The target is a cysteine methyltransferase from the Terrabacteria group, possibly just one domain of it: MAEIIDRIRDIPVGSVQTYGDIDPAAPRLVGRVLATTHEGLPWHRVIRANGTIPKGQRQRELLLEEGVPMRGDRVDLDRARA

The starting binder is an antibody Fv: VH: EVQLVESGGGLIQPGGSLRLSCAASGFTLSNNAMSWVRQAPGKGLEWVSVIINPSIINYADSVKGRFTISRDNSKNTLYLQMSSLRAEDTAVYYCARLWLMSFSYWGQGTMVTVSS VL: DIQMTQSPFTLSASVGDRVTITCRASQSIKDKLNWYQQKPGKAPKLLIYAASTLQSGVPSRFSGSESGTDFTLTISSLQPEDFATYYCQQYQNNVFTFGQGTKVEIK

This is the structural model for those sequences.
């Protein structure tokens, strides 16, 4: 739990990680941590393995403001992955 | 706990140079967008500069070409290199951490006075 | 550049009054507007971000709204600790602009 929070907190501005990047053994636990721990945590920098954005337009705008590389409606993981 | 501590202010003559420092603790500075904001005595807030990530750095028009924002990740420290200083640069300079493009954490500021 | 026109510059009110402060943007900035409180000798404190979202730990008497390019900070029942200067700030296109500030004085 605390290690997942620390990994999410450490994602640099302008970069992303997938749920599996954060915890390969338990990506669903990463989703649960995000659902219960939002204060000051860069939840918007966590995306799906195929580059899709789970929280829709709000998350997309936050990523664009931080300069995250995009490919159409998806994050360009080859350039954005921390 | 998150802390931002500015230093390096002081009295300088017009045309001079000065480097401000902002020591960050409680978070990794290079993972966050950071900014300098200033306030002249008795006046309002004026944004000076932002570093969002290493590829996105921006300046207010009033300081472009004279001020440079930078950071040293090994020291967890943000810098503002100021040159060709003018009387109108006299202000308290705040270091701020951005969260979702808002200035969510501020230091206590360091005073820069540009005077003959 | 985007100009932020804040009004009034100074406001006198009594404890318990409803206080309204307005910022107008010179062009559309969507909801990209924040509000700050600053007390004398202190650094500013974030109150509201994204035009209307209350920052954690800020009393619920503070609220924000928008209509077109007009943005409003409201204090529903002014308290003695609300004596301060208030600033709006826009962040369209990673350029940041503050309003001139509104000093709220307790009568």
């Amino acid at each position: 739990m605390a290690e997942i929070i620390d990994r999410i907190r450490d994602i640099p501005v302008g970069s992303v990680q997938t749920y599996g990047d954060i915890d390969p053994a338990a990506p669903r636990l990463v989703g649960r941590v995000l659902a219960t721990t939002h204060e000051g945590l860069p939840w918007h920098r966590v995306i799906r393995a195929n580059g899709t954005i789970p929280k829709g337009q709000r998350q997309r705008e936050l990523l664009l403001e931080e300069g995250v590389p995009m490919r159409g409606d998806r994050v360009d993981l080859d350039r954005a992955r921390a | 706990e998150v802390q931002l501590v500015e230093s390096g202010g002081g009295l300088i003559q017009p045309g001079g140079s000065l480097r401000l420092s902002c020591a960050a603790s409680g978070f990794t500075l290079s993972n966050n967008a950071m900014s300098w904001v200033r306030q002249a005595p008795g006046k309002g807030l004026e944004w000076v500069s932002v570093i969002i990530n290493p590829s996105i750095i921006n300046y207010a028009d009033s300081v472009k070409g004279r001020f440079t924002i930078s950071r040293d990740n090994s020291k967890n420290t943000l810098y503002l290199q100021m040159s060709s200083l003018r009387a109108e640069d006299t202000a308290v300079y705040y270091c701020a951490r951005l969260w979702l493009m808002s200035f969510s954490y501020w230091g206590q500021g360091t005073m820069v006075t540009v005077s003959s | 550049d985007i100009q932020m026109t804040q009004s009034p510059f100074t406001l006198s009110a009594s404890v318990g009054d409803r206080v309204t402060i307005t910022c107008r943007a010179s062009q559309s900035i969507k909801d990209k507007l924040n509000w700050y409180q600053q007390k004398p000798g202190k650094a500013p404190k974030l109150l509201i971000y994204a035009a209307s979202t209350l920052q954690s730990g800020v009393p619920s008497r503070f609220s924000g709204s928008e209509s077109g390019t007009d943005f409003t900070l409201t204090i529903s029942s002014l308290q003695p600790e609300d004596f301060a200067t208030y600033y709006c700030q826009q962040y369209q296109n990673n350029v940041f602009t503050f309003g001139q500030g509104t000093k709220v004085e307790i009568k």

Binder residues carry H: or L: for the heavy or light chain and are numbered sequentially along each; target residues have no prefix. The site includes D10 to G14, E39 to R45, and a largely acidic helical face running from R58 through E61, L62, E65 and E66 to the loop residue G67. Every structure and outcome here comes from computation, not measurement. Each variant is compared with the parent, the best design up to that point.

How do H:N32F and L:K32N affect recognition of the target? H:N32 only grazes V13, while L:K32 forms a salt bridge with E65. Predicted recognition suffers greatly, and no reliable bound structure emerges. Asparagine cannot supply lysine's positive charge, which may matter, though the bulky phenylalanine could also be responsible.

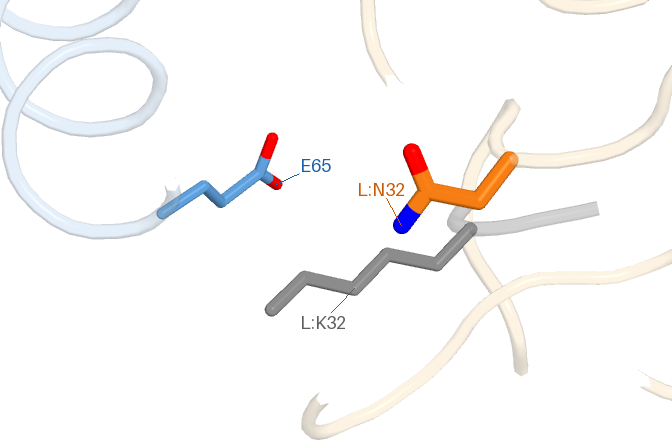
L:K32N beside E65, with the old side chain gray, the new one orange and target residues blue. Each close-up shows one of several predicted models, with close polar atoms joined by dashes; the text goes by what most predictions agree on, which may be fewer bonds.

Do H:I56W and H:M101L make a better, worse or equivalent binder? H:I56 brushes E66 and G67, and H:M101 rests against E65 and E66. A worse binder is predicted. Tryptophan spreads over E65, E66 and G67, while leucine keeps only E65. The added ring contact evidently does not guarantee a gain, and branched leucine may fit less well than flexible methionine.

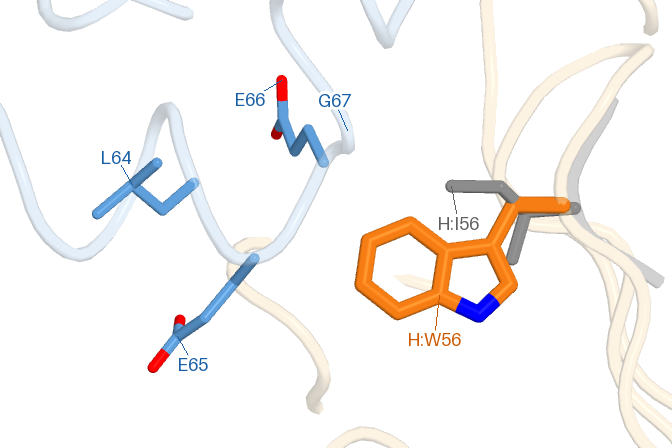
H:I56W with L64, E65, E66 and G67.

Is the effect of H:M101W and L:N93S on affinity positive, negative or null? The methionine lies against E65 and E66; L:N93 has no lasting contact. The computed effect is strongly negative, and the binder cannot be placed with confidence. A rigid tryptophan crowding the helix seems the likelier cause.

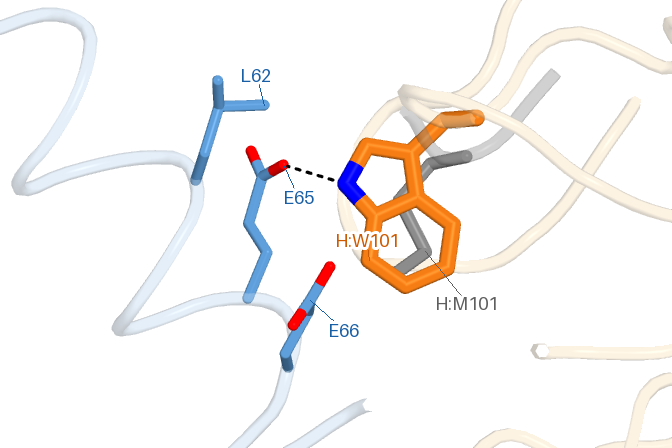
H:M101W with L62, E65 and E66.

Would H:P54G and L:N94Q make binding worse or better? H:P54 stays clear of the target, and L:N94 just reaches E65. Better, by prediction, and this variant becomes the parent. Glutamine, one carbon longer, lies against E65 and hydrogen-bonds to its backbone. That reach offers an explanation, although the glycine, which makes no steady contact, might help by relaxing CDR-H2.

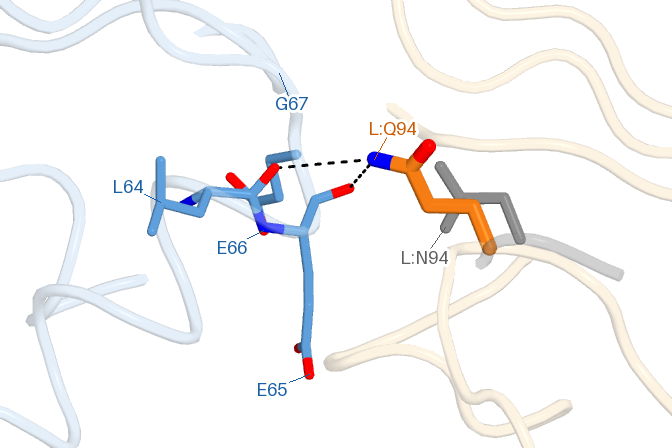
L:N94Q with L64, E65, E66 and G67.

What happens to recognition with H:W99R and H:L100Y? In CDR-H3, H:W99 covers G40, L41 and P42, and H:L100 meets L62. Predicted recognition looks essentially the same, so the parent stays. Arginine touches G40 and bonds to its backbone. Tyrosine bonds to the backbone of G40 and L41 and contacts both, along with W43, H44 and L62. Elsewhere, L:K32 adds a salt bridge with E61 and closer contact with E65, and the H:N31 backbone bonds to R45. These gains may simply offset the lost tryptophan surface.

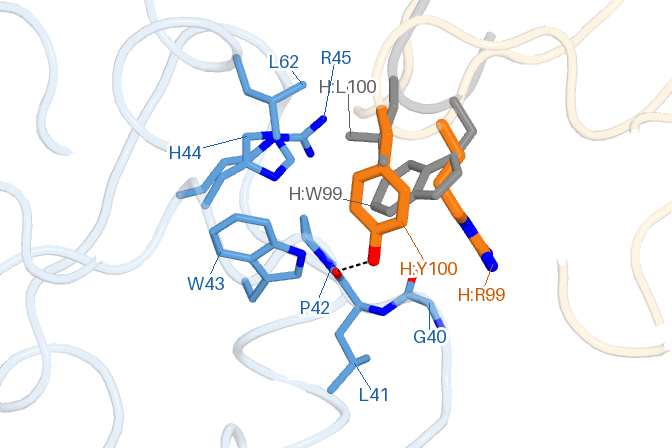
H:L100Y and H:W99R with G40 to R45 and L62.

How do H:I52F and H:L100R compare with the parent? H:I52 sits against E66, and H:L100 against L62. The binder is predicted to be far worse, with no dependable pose. Arginine puts a charge beside a hydrophobic leucine, and phenylalanine demands more room at E66; either could be costly.

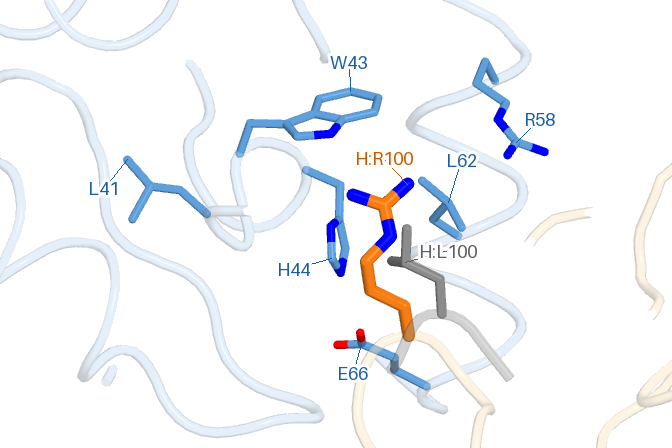
H:L100R with L41, W43, H44, R58, L62 and E66.

Which way do H:L100A and L:K32L move affinity? They replace the leucine on L62 and the lysine paired with E65. The predicted effect is strongly negative. Each new side chain only skims its partner, though the H:N31 backbone gains a bond to R45. Hydrophobic contact and a salt bridge go together, so their costs cannot be separated, but both variants lacking L:K32 have fared badly.

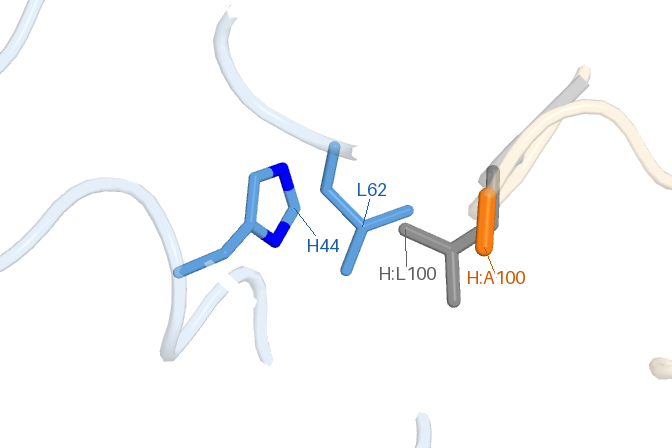
H:L100A with H44 and L62.

Would H:N31W and H:I52Y hurt or help? H:N31 hydrogen-bonds to the D10 backbone, leans on P12 and makes a backbone-to-backbone bond with V13; H:I52 contacts E66. They are expected to hurt greatly, and the complex is left uncertain. Tryptophan probably cannot reproduce the small amide's bond to D10, and tyrosine may crowd E66.

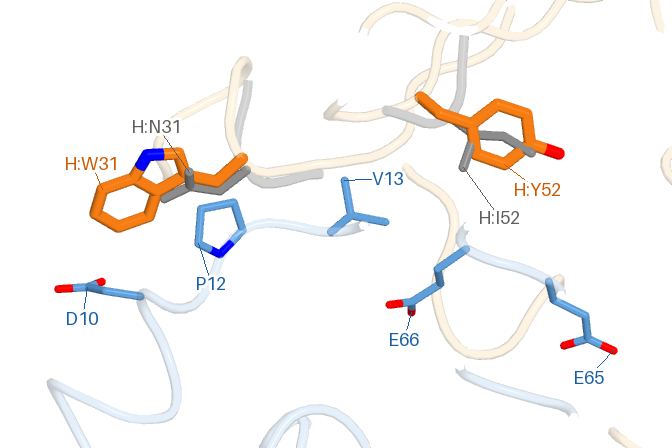
H:N31W and H:I52Y laid onto the parent's pose, with D10, P12, V13, E65 and E66.

How is recognition changed by H:N32D and H:M101V? H:N32 lightly touches V13, and in this parent H:M101 rests on E65. Modelled recognition suffers greatly, without a trustworthy structure. Aspartate brings negative charge toward an acidic site, and valine lacks methionine's reach. Leucine, tryptophan and valine at H:101 have all appeared in poorer variants, though never as lone swaps.

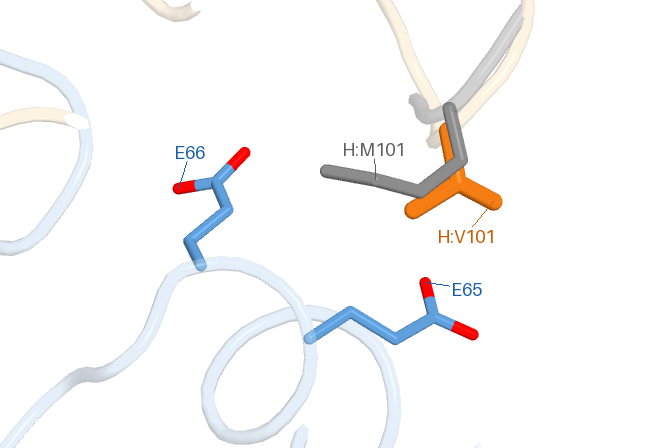
H:M101V laid onto the parent's pose, with E65 and E66.

Are H:I52F and L:Y91D better, worse or equivalent? H:I52 meets E66, while L:Y91 now only brushes E65. Far worse, the prediction says. Phenylalanine contacts V13 and E66, and aspartate grazes R58 and E65. H:N31 and H:W99 gain hydrogen bonds, but H:W99 trades P42 for E39, and H:N53 loses both its V13 contact and its bond to the E66 backbone. The ring may displace that neighbour, while aspartate may repel E65.

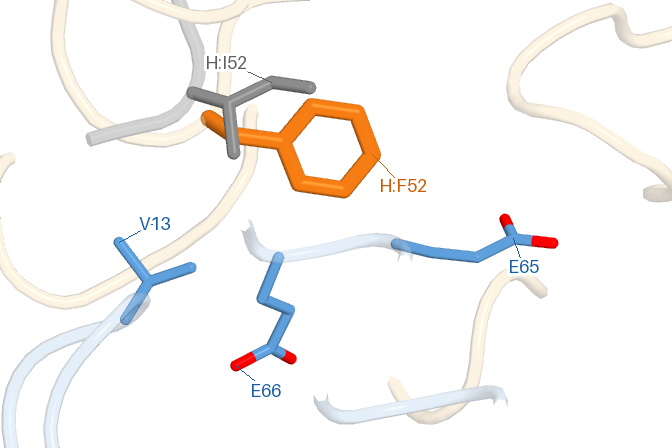
H:I52F with V13, E65 and E66.

Do H:S55K and L:Q94G raise affinity, lower it or leave it alone? H:S55 has no regular partner; L:Q94 lies against E65 and bonds to its backbone. Predicted affinity falls. Neither new residue holds a contact, so the lost glutamine interactions are the simplest explanation.

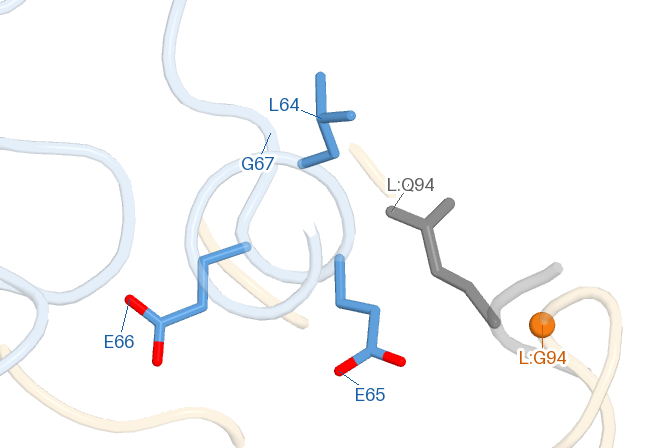
L:Q94G with L64, E65, E66 and G67.

Would binding be worse or better with H:W99D and L:Q94K? The tryptophan covers G40 to P42, and the glutamine holds E65. Worse, in the model. Lysine lies along E65 and forms a salt bridge, but aspartate scarcely reaches G40. H:L100 gains W43 and H44, while H:N53 loses V13. Exchanging a broad ring for a small acid near E39 may outweigh any benefit from the new bridge.

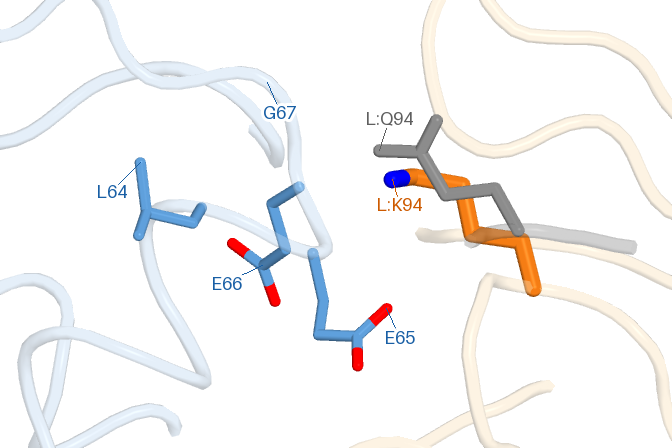
L:Q94K with L64, E65, E66 and G67.

What do H:A33F and L:Q94K do to recognition? H:A33 makes faint contact with V13, and L:Q94 bonds to the E65 backbone. Predicted recognition suffers greatly, and no convincing complex forms. The same lysine allowed a bound structure in the previous variant, so suspicion falls on phenylalanine, perhaps too large for the space beside V13.

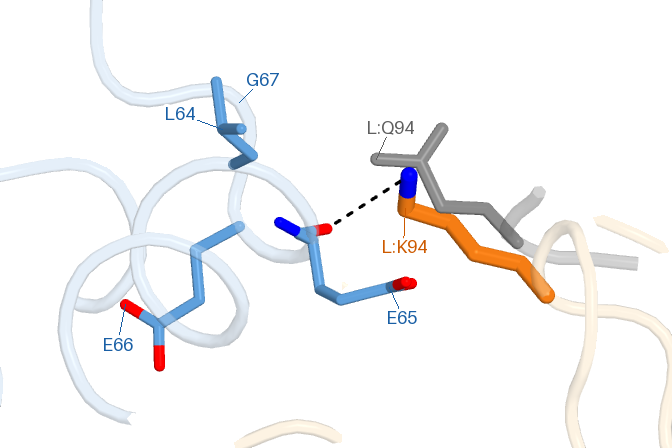
L:Q94K with L64, E65, E66 and G67.

Is a binder with H:N53I and L:Y49W better, worse or equivalent? H:N53 touches V13 and bonds to the E66 backbone; L:Y49, in the framework, grazes R58. It is predicted to be far worse, its placement unresolved. Isoleucine's side chain cannot hydrogen-bond, a plausible cost, though the larger framework ring may contribute.

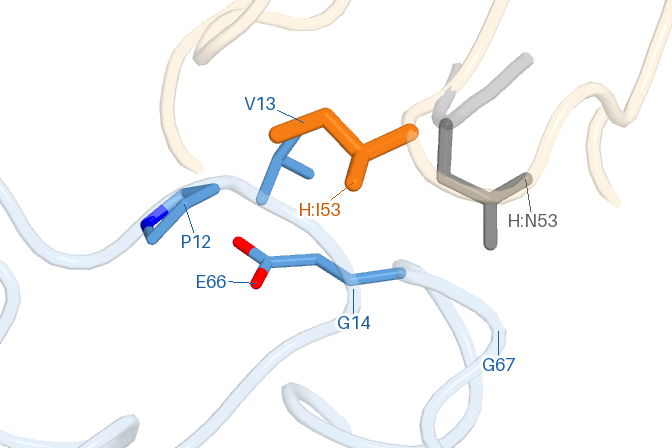
H:N53I laid onto the parent's pose, with P12, V13, G14, E66 and G67.

What is the effect of H:I52Y and L:Q94G on affinity? The isoleucine contacts E66, and the glutamine E65. Strongly negative, as computed. Tyrosine reaches V13 and E66, and glycine bonds to E65 through its own backbone. Despite some gains at H:N31, H:W99 and H:L100, H:N53 again loses V13 and its E66 bond, just as with phenylalanine at H:52. L:Q94G cost less when paired with H:S55K, which also points toward the ring.

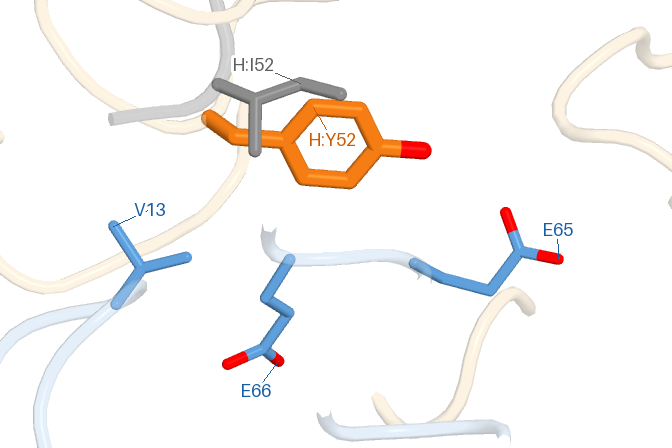
H:I52Y with V13, E65 and E66.

Would H:N31D and H:I52F weaken or strengthen binding? H:N31 engages D10, P12 and V13, and H:I52 meets E66. Predicted binding is far weaker, with no settled pose. Aspartate cannot donate asparagine's hydrogen bond and puts negative charge near D10. Its share is unclear, since every variant with an aromatic at H:52 has done badly.

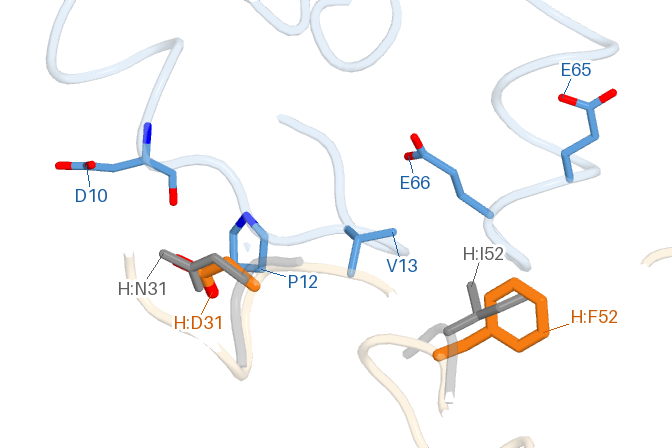
H:N31D and H:I52F laid onto the parent's pose, with D10, P12, V13, E65 and E66.

How does recognition respond to H:A33I and L:Q92K? H:A33 just touches V13, and L:Q92 has no consistent contact. Predicted recognition improves, and both swaps pass into the new parent. Isoleucine settles against V13 and E66, while lysine brushes E65. The H:N31 backbone bonds to R45, and H:W99 shifts from L41 and P42 toward E39, bonding to the L41 backbone. Isoleucine plausibly fills a gap too tight for phenylalanine, and lysine may complement the acidic helix; neither is tested alone.

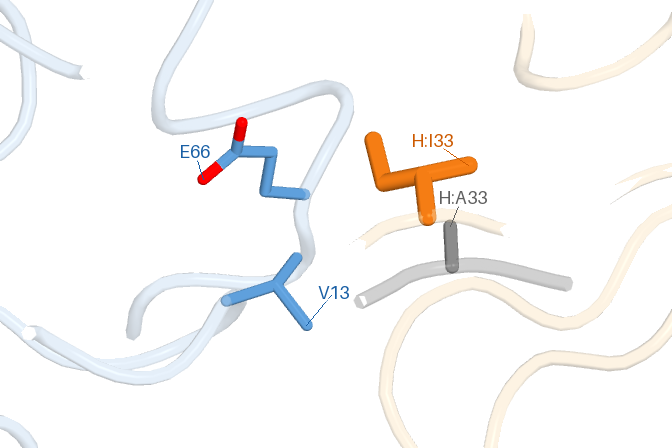
H:A33I with V13 and E66.

Do H:I56G and H:W99M give a better, worse or equivalent binder? H:I56 skims E66 and G67; H:W99 lies on E39 and G40 and bonds to the L41 backbone. A far worse binder is predicted. Methionine covers G40, L41 and P42 without that bond, glycine loses touch with the target, and L:Q94 no longer rests against E65. The missing ring and bond may matter, or glycine may loosen CDR-H2.

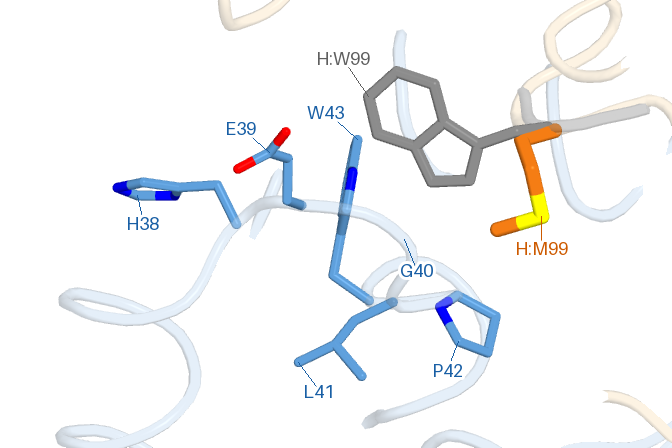
H:W99M with H38, E39, G40, L41, P42 and W43.

The best design overall carries H:A33I, H:P54G, L:Q92K and L:N94Q: VH: EVQLVESGGGLIQPGGSLRLSCAASGFTLSNNIMSWVRQAPGKGLEWVSVIINGSIINYADSVKGRFTISRDNSKNTLYLQMSSLRAEDTAVYYCARLWLMSFSYWGQGTMVTVSS VL: DIQMTQSPFTLSASVGDRVTITCRASQSIKDKLNWYQQKPGKAPKLLIYAASTLQSGVPSRFSGSESGTDFTLTISSLQPEDFATYYCQQYKNQVFTFGQGTKVEIK

It is predicted to bind far better than the start, with moderate confidence in its modelled interface.

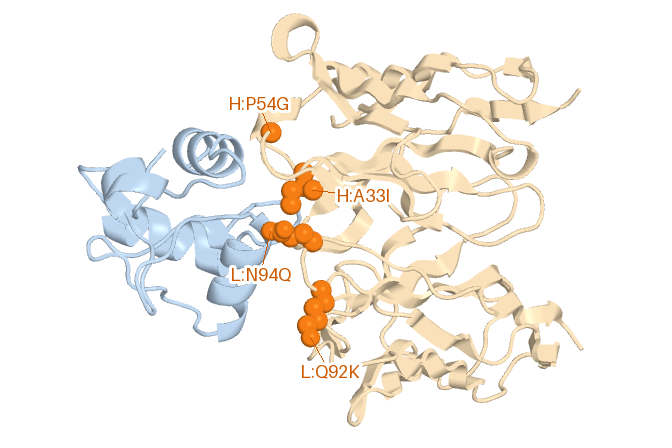
The whole final complex, target pale blue and binder pale orange, with side chains that differ from the start as orange spheres.

So what does this target want? Since all swaps came in pairs, the preferences are inferences. On the acidic helix, the predictions favor positive charge and long, flexible side chains: L:K32 bridging to E65, L:K30 bridging to E61, and H:M101 and L:Q94 lying against E65, the glutamine also bonding to its backbone. Around V13 and E66, they favor medium-sized aliphatics, H:I33 and H:I52, with the small amides H:N31 and H:N53 bonding to the backbones of D10 and E66. Along E39 to H44, they favor H:W99 on the loop and a substantial hydrophobic residue at H:100, reaching W43, H44 and L62; arginine and tyrosine together at these two positions do about as well.

The predictions argue against aromatic rings at H:33, H:52 and H:101, shrinking H:L100 to alanine, giving up L:K32 or the hydrogen-bonding amides, and adding acids near this already acidic site.